Nanobody substitutions at the CutA1 interface

The target was the divalent ion tolerance protein CutA1 from Digenea, possibly a single domain of it. The site spanned a helical surface, an adjoining loop and neighboring strands. All structures and outcomes described here came from computational prediction, and none was measured in an experiment.

Target sequence: MDSTSILFVLCILGLYHNLFKGSVSSMHSIAYVTCPNETVANKIASLLVTSKLAACVNIIPSIQSIYTWNGKVEKDSELLLLIKTQTSLMERVIETVKSNHPYECPEVIATEIKSGYPGYLQWITDSTSN

Starting nanobody sequence: QVQLQESGGGLVQAGGSLRLSCAASGRLSDFKIVGWYRQAPGKERELVATIVNTGTTYYADSVRGRFTIARDNAKNTVYLQMNSLNPEDTAVYYCNAEKAGPGIHDAEYYWGQGTQVTVSS

Structure prediction before any mutation:
Amino acid sequence: MDSTSILFVLCILGLYHNLFKGSVSSMHSIAYVTCPNETVANKIASLLVTSKLAACVNIIPSIQSIYTWNGKVEKDSELLLLIKTQTSLMERVIETVKSNHPYECPEVIATEIKSGYPGYLQWITDSTSN
Amino acid sequence: QVQLQESGGGLVQAGGSLRLSCAASGRLSDFKIVGWYRQAPGKERELVATIVNTGTTYYADSVRGRFTIARDNAKNTVYLQMNSLNPEDTAVYYCNAEKAGPGIHDAEYYWGQGTQVTVSS
């Protein structure tokens, strides 16, 4: 098998691998934000949606956050935001959350959406575009 | 430690305007978020407006376009300009300031005593 045939086979295998992945969207992401109460959660969710930095924000009530602080286990009752937006907007989402969050180091972390219904992914784009 | 004192409330006719002030005893610039809440008789306290230290504002839907919040860090004062008032704006208005607490999931909230706004028909 010569060098040209090996390269062609590797290219075919790469294309084959991509075809078996679901709808991969590096263009869309989910951010996760914890909030101390409903007022903070609703404010941040409303700011993101009305400024077109998010298409939708889910507010998950009644979460418990468990962590160690100063050698002591803390347990807090909080809310969780799931923020759907374009990956390209994530830096602005993070800054908006940070600025409007009462914590000094608020949880705002994100992941890319690996797969999704294309119609909904397009709606995320349409809802966050001028 | 920090004390907030509201002023500028009172009785006003529908369609009128009021300007609320909130004086802080400490440095207002030490607070990440400052704002106004209100509580009408028989209702829960609700957020009206906030302004962050970088100037971004938030307004509740019921007041958007009619109310304007501003902070003057040099004067340690937060203002709420209320225009086109209607009887549903009748409430006690509270100044609020927020900063991080000592823990990582922790915030400190400071409240004024409140000022009454009454809008007559």
């Amino acid at each position: 098998m010569d060098s040209t045939s090996i390269l062609f086979v590797l290219c075919i295998l790469g294309l084959y691998h991509n075809l078996f992945k679901g709808s991969v969207s590096s263009m869309h992401s989910i951010a996760y934000v914890t909030c101390p109460n409903e007022t903070v959660a609703n404010k941040i969710a409303s700011l993101l949606v009305t400024s077109k930095l998010a298409a939708c924000v889910n507010i998950i009530p009644s979460i418990q956050s468990i962590y160690t602080w100063n050698g002591k286990v803390e347990k807090d009752s909080e809310l969780l935001l799931l923020i759907k937006t374009q990956t390209s907007l994530m830096e602005r989402v993070i800054e908006t959350v940070k600025s409007n969050h009462p914590y000094e180091c608020p949880e705002v972390i994100a992941t890319e959406i690996k797969s999704g219904y294309p119609g909904y992914l397009q709606w995320i784009t349409d809802s966050t575009s001028n | 430690q920090v004390q907030l004192q509201e002023s500028g409330g009172g009785l006003v006719q529908a369609g009128g305007s009021l300007r609320l002030s909130c004086a802080a005893s400490g440095r207002l610039s030490d607070f990440k978020i400052v704002g106004w809440y209100r509580q009408a008789p028989g209702k829960e306290r609700e957020l009206v407006a906030t302004i962050v230290n970088t100037g971004t504002t938030y307004y509740a839907d019921s007041v958007r376009g009619r109310f304007t919040i501003a902070r003057d860090n040099a004067k340690n004062t937060v203002y709420l300009q209320m225009n086109s008032l209607n009887p549903e704006d009748t409430a006690v208005y509270y100044c609020n300031a927020e900063k991080a607490g000592p823990g990582i999931h922790d915030a400190e909230y400071y409240w004024g005593q409140g000022t009454q706004v009454t809008v007559s028909s």

Residues are numbered sequentially along each chain, without an antibody numbering scheme. In the starting design, K32 in the binder's CDR1 hydrogen bonded to the backbone of target K98, H101 and Y103, while its neighbor I33 rested on target N100 and H101. CDR2 and the framework covered the helices, and CDR3 reached across the loop to target Y67, W69 and E78. Each variant was made from, and compared with, the best design up to that point, called the parent sequence. Substitutions always refer to the binder.

The variant with T54Q, G103S and I104R ranked lower than the starting design. In CDR3, I104 had lain against target Y67 and W69, whereas arginine formed salt bridges with target D76 and E78 and touched target Y103. Binder S103 gained contact with target W69, and Q54 stayed peripheral. The new charge pairs may not have repaid the lost aromatic packing, though no substitution was tested alone.

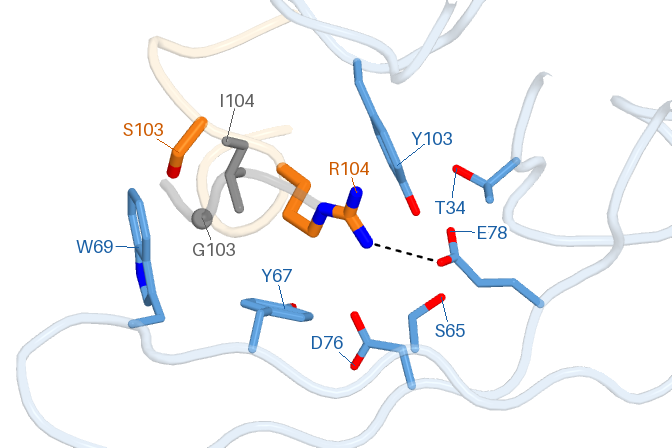
Binder I104R and G103S near target Y67, W69, D76 and E78, with old side chains in gray, new ones in orange and target residues in blue. Each close-up shows one of several predicted models, with close polar atoms joined by dashes; a bond that most other predictions lack is treated as absent in the text.

With A100V and Y109Q in CDR3, predicted binding was much weaker. Binder A100 had sat against target E104, and Y109 had only grazed the surface around target N37. The variant could not be placed reliably on the target, so there were no new contacts to explain the drop.

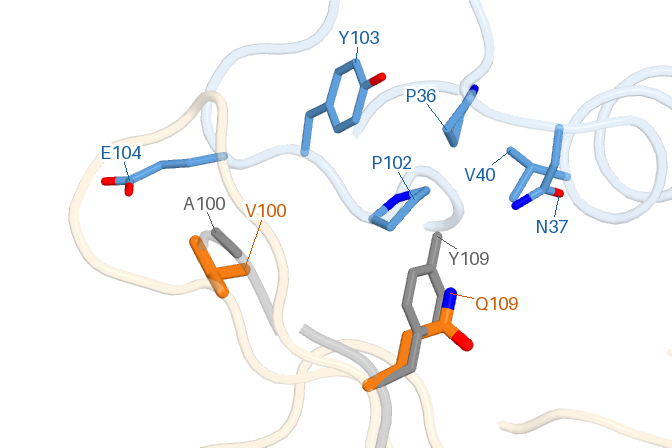
Binder A100V and Y109Q, overlaid on the parent's pose, near target N37, P102 and E104.

V34L and G103R were predicted to stabilize the complex, and this variant became the parent sequence. Binder G103 had scarcely reached target W69. Arginine lay against that ring, hydrogen bonded to target Y67 and formed salt bridges with target E74 and D76. Its long, positively charged side chain suits aromatic rings bordered by acids, and it probably supplied the gain, since CDR1 position 34 made no consistent contact before or after.

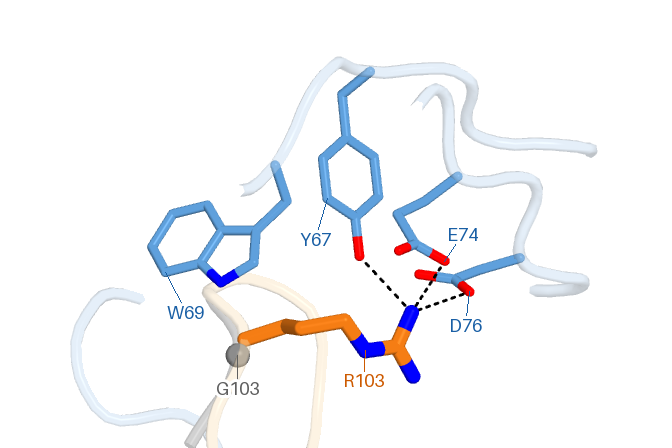
Binder G103R beside target Y67, W69, E74 and D76.

T54F and Y58I, both in CDR2, gave a variant that ranked far lower. Binder Y58 had covered target K43 and L47, but isoleucine reached only the leucine, and F54 found no lasting partner. Contacts from binder L47 to target T39 and from binder V52 to target S99 also disappeared, suggesting a general loosening over the helices.

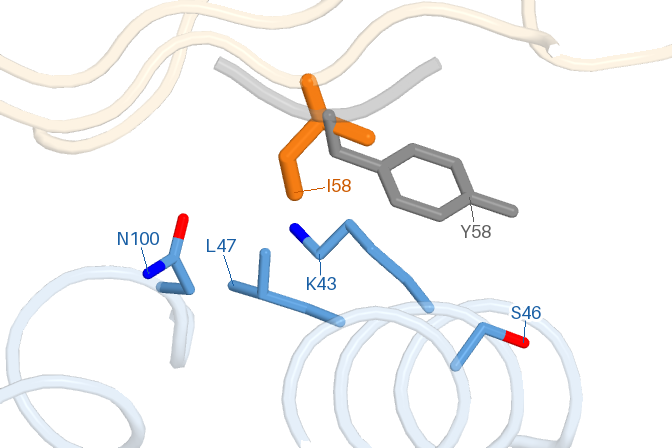
Binder Y58I beside target K43, S46 and L47.

Together, K32Q, I33S and K99Y were predicted to destabilize the complex severely. No dependable binding position emerged. The substitutions removed the charged group with which binder K32 met the target backbone and the nonpolar bulk of I33 over target N100, H101 and P102. Those CDR1 losses were plausible causes, although a tyrosine at the previously marginal binder position 99 could also have interfered.

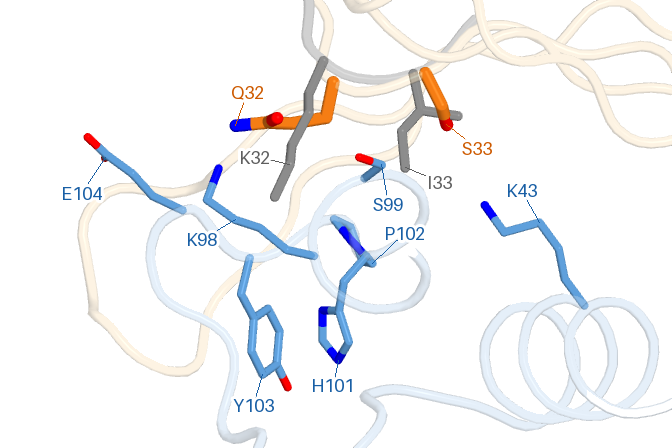
Binder K32Q and I33S near target K98, H101, P102 and Y103.

The pair I33L and P102I ranked far lower and left the binding geometry uncertain. In the parent sequence, I33 fitted against the target loop and the backbone of binder P102 hydrogen bonded to target W69. Leucine branches differently from isoleucine, and replacing proline frees the CDR3 backbone, so either could have disturbed the fit despite remaining nonpolar.

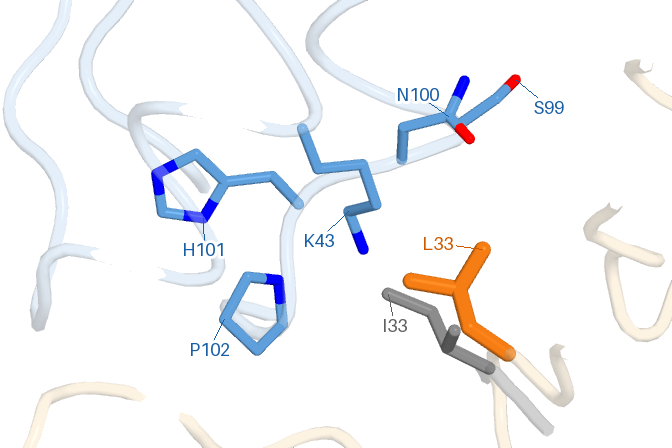
Binder I33L next to target N100, H101 and P102.

After I33Y and V52T, predicted binding was much weaker, with no reliable arrangement of the two proteins. Binder I33 and V52 had both touched target N100, from CDR1 and CDR2 respectively. Tyrosine may have been too bulky there, or threonine too polar for the contact valine had made.

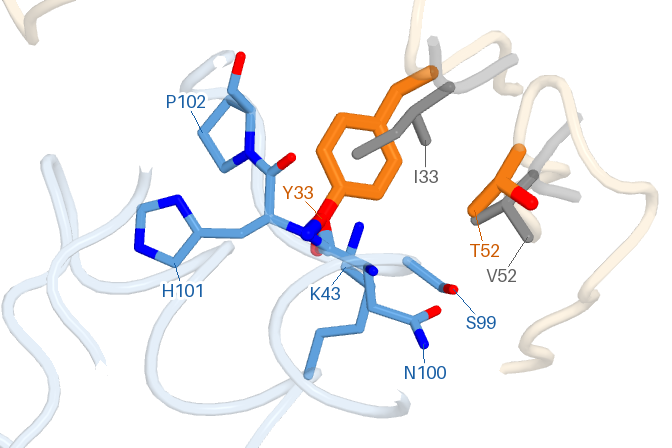
Binder I33Y and V52T around target S99, N100 and H101.

A variant carrying K32T, R103I and I104V ranked far lower. Binder T32 no longer reached the target backbone. I103 still touched target Y67, W69 and E74 but lacked arginine's hydrogen bond and salt bridges, and V104 lost contact with target C105. Nonpolar packing apparently could not make up for losing polar contacts in both CDR1 and CDR3.

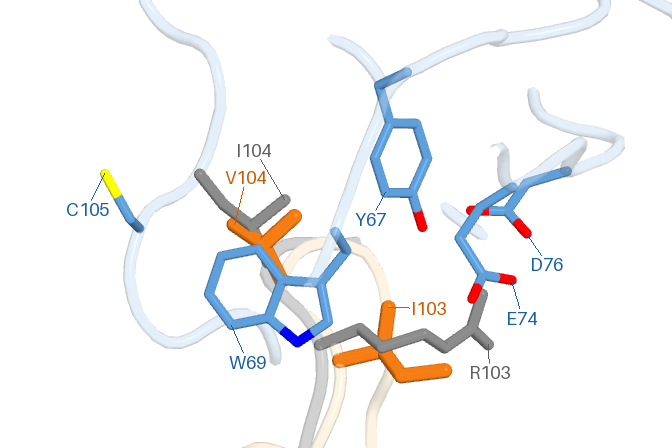
Binder R103I and I104V with target Y67, W69, E74, D76 and C105.

I104P and D106E left the ranking about the same, and the parent sequence was kept. Proline preserved the packing against target Y67 and W69, though not C105, while binder position 106 still only brushed target Y103. Binder P102 lost its backbone hydrogen bond to target W69 as binder H105 gained one to target Y103, so the changes may have balanced out.

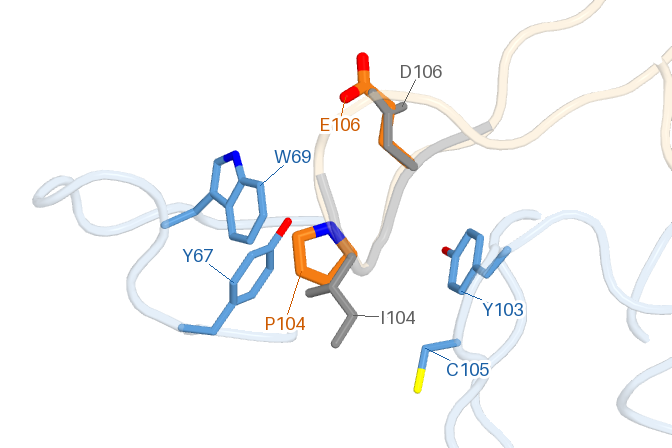
Binder I104P and D106E near target Y67, W69, Y103 and C105.

Combining H105K with D106E was predicted to destabilize the complex greatly. Binder H105 had hydrogen bonded to target E78 and lain against target Y67 and Y103. A lysine near a glutamate is chemically reasonable, and D106E had been tolerated alongside I104P. With no trustworthy structure for this variant, the contacts did not explain the result.

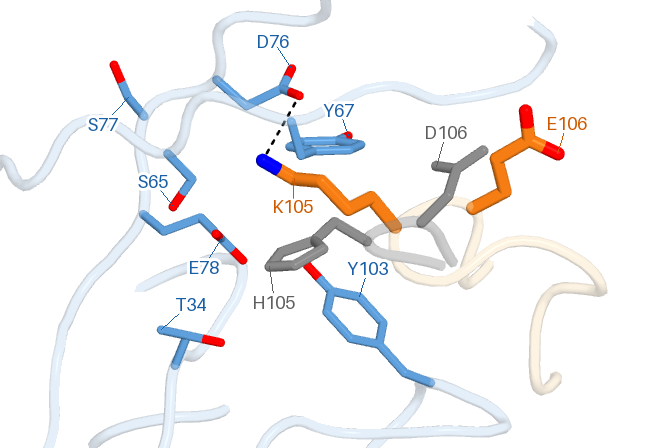
Binder H105K and D106E near target Y67, E78 and Y103.

With I33V, T56S and T57Q, predicted binding was essentially unchanged, and none was carried forward. Binder V33 kept contact with target N100 but no longer reached H101 or P102, while the two CDR2 positions stayed at the rim. Valine shares isoleucine's branching close to the backbone, which may explain why it was tolerated.

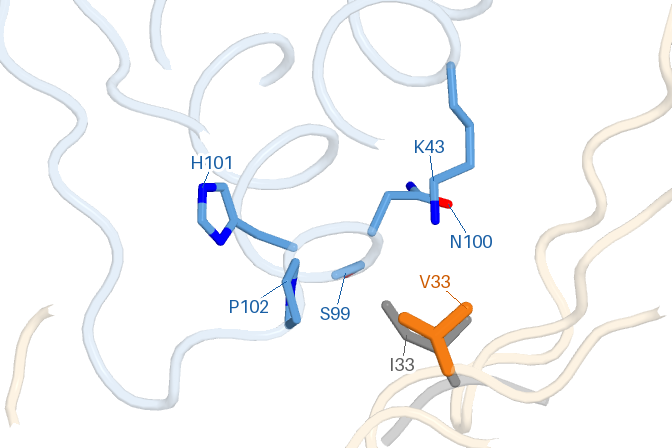
Binder I33V next to target N100, H101 and P102.

The T56Q and A100P variant ranked higher and became the parent sequence. In CDR2, glutamine's extra reach turned a glancing contact with target N100 into a hydrogen bond. In CDR3, proline kept alanine's contact with target E104 and added target Y103, and its ring may also have stiffened the binder loop. Either substitution or both could have produced the gain.

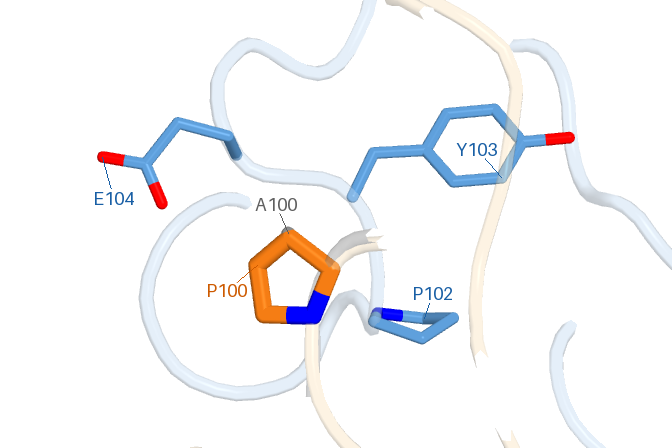
Binder A100P beside target P102, Y103 and E104.

T50G with I104V made predicted binding much weaker, and the nanobody's placement became uncertain. Binder T50 in CDR2 had rested against target K43, and I104 against target Y67, W69 and C105. Both substitutions trimmed side chains, which plausibly thinned the packing in two separate parts of the interface.

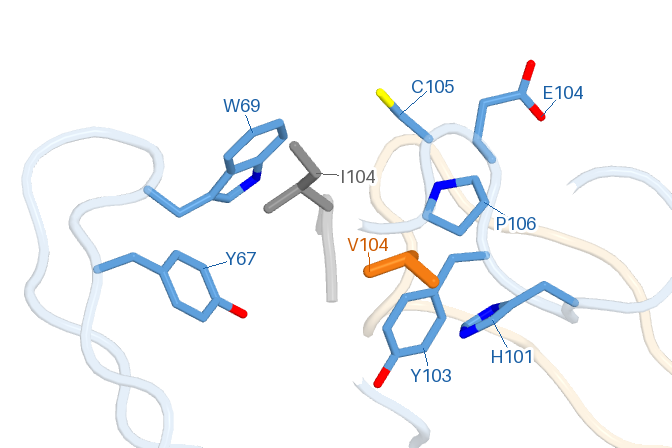
Binder I104V, overlaid on the parent's pose, near target Y67, W69 and C105.

I33Q and P102F were predicted to destabilize the complex strongly, and the nanobody shifted on the target. Binder Q33 gave up isoleucine's contacts with target N100, H101 and P102 and hydrogen bonded to target K43 instead. Binder F102 touched target W69 and C105 but lacked the backbone hydrogen bond made with proline there. The new contacts seemed a poor exchange for the original fit.

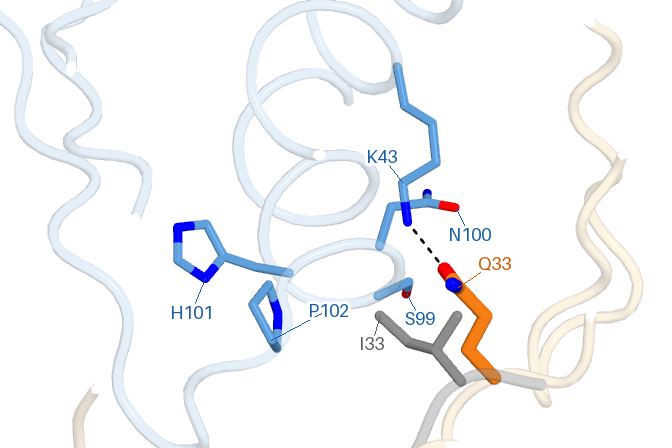
Binder I33Q with target K43, N100, H101 and P102.

The variant with I104V and Y109L ranked lower. Binder V104 retained target W69 but lost Y67 and C105. Binder Y109, which in this parent sequence hydrogen bonded to target N37, gave way to a leucine with no persistent contact. Binder K32, I33 and Y37 also lost some packing, so the cost may have been spread across the interface.

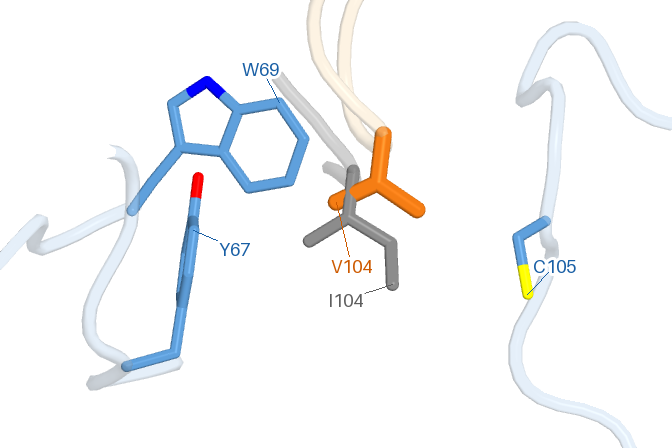
Binder I104V beside target Y67, W69 and C105.

For K32T, I33Y and Q56N together, predicted binding was far weaker, and no credible placement was found. K32T and I33Y had each appeared in a much lower-ranking variant already, again implicating CDR1's hold on the target loop. Shortening binder Q56 could also have put target N100 out of hydrogen bonding range.

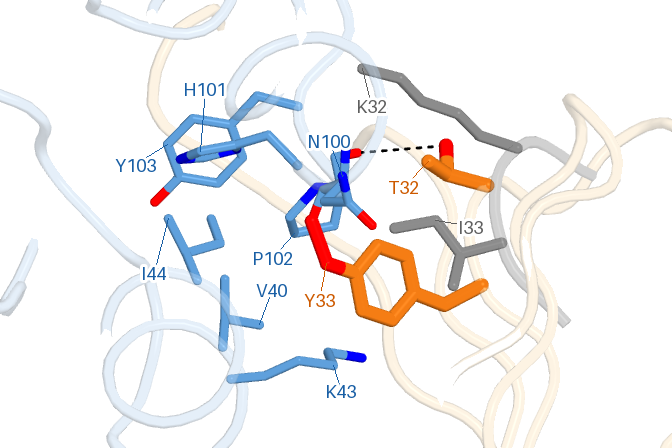
Binder I33Y and K32T near target K43, N100, H101 and Y103.

K32A paired with R103W ranked lower. Alanine could not make lysine's hydrogen bonds to the target backbone. Tryptophan kept contact with target W69 but lost the bond to target Y67 and the salt bridges to E74 and D76. Binder H105 also switched its hydrogen bond from target E78 to D76. Removing the two positive side chains was the likely cost, though their shares could not be separated.

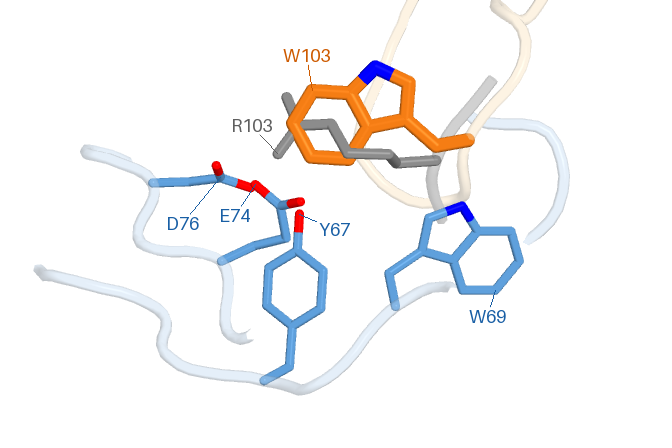
Binder R103W beside target Y67, W69, E74 and D76.

E98V, I104P and H105K, all in CDR3, were predicted to stabilize the complex and were kept. Binder K105 retained histidine's packing partners, added target S65, hydrogen bonded to target T34 and formed salt bridges with target E78 and E107. V98 settled against target P102, which glutamate had hardly touched, and P104 still covered target Y67 and W69. H105K had ranked far lower when paired with D106E, so any benefit from lysine apparently depended on the surrounding sequence.

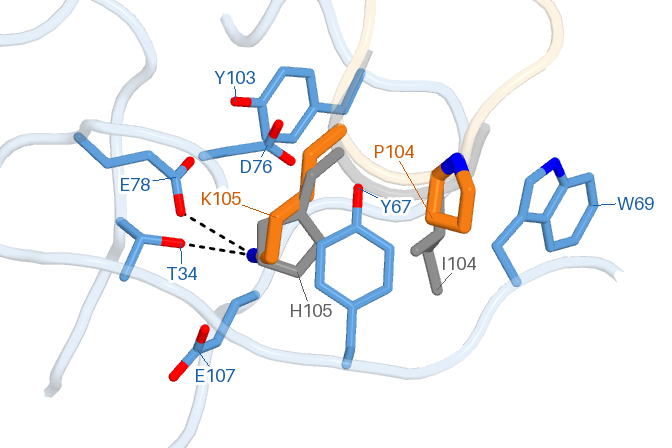
Binder H105K and I104P among target T34, Y67, W69, E78 and E107.

That variant was the best overall. It carried V34L, T56Q, E98V, A100P, G103R, I104P and H105K, ranked far higher than the starting design, and had a confidently predicted interface.

Final nanobody sequence: QVQLQESGGGLVQAGGSLRLSCAASGRLSDFKILGWYRQAPGKERELVATIVNTGQTYYADSVRGRFTIARDNAKNTVYLQMNSLNPEDTAVYYCNAVKPGPRPKDAEYYWGQGTQVTVSS

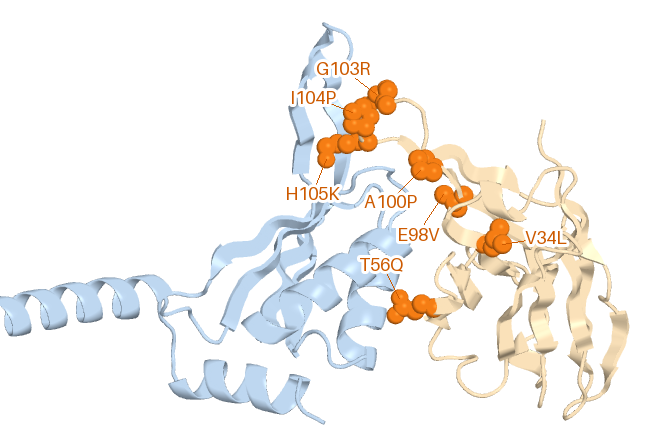
The whole final complex, with the target in pale blue, the binder in pale orange and side chains that differ from the start as orange spheres.

On the target's strands, the predictions favored long, positive CDR3 side chains that could lie against aromatic rings and reach nearby acids: binder R103 toward target E74 and D76, and binder K105, in the company of V98 and P104, toward target E78 and E107. Between them, position 104 suited isoleucine or proline against target Y67 and W69. At the target loop, the favored binder had K32 for backbone hydrogen bonds, isoleucine or valine at 33, and compact nonpolar residues at 98 and 100. Over the helices it kept Y37, L47, V52 and Y58 for packing, with Q56 reaching target N100.

The predictions disfavored variants that replaced binder K32, R103 or P102, put leucine, tyrosine or a polar residue at 33, put arginine or valine at 104, trimmed T50 or Y58, replaced Y109, or paired K105 with E106. Because every substitution came with others, these preferences were best supported where they recurred, as at binder positions 32, 33 and 103.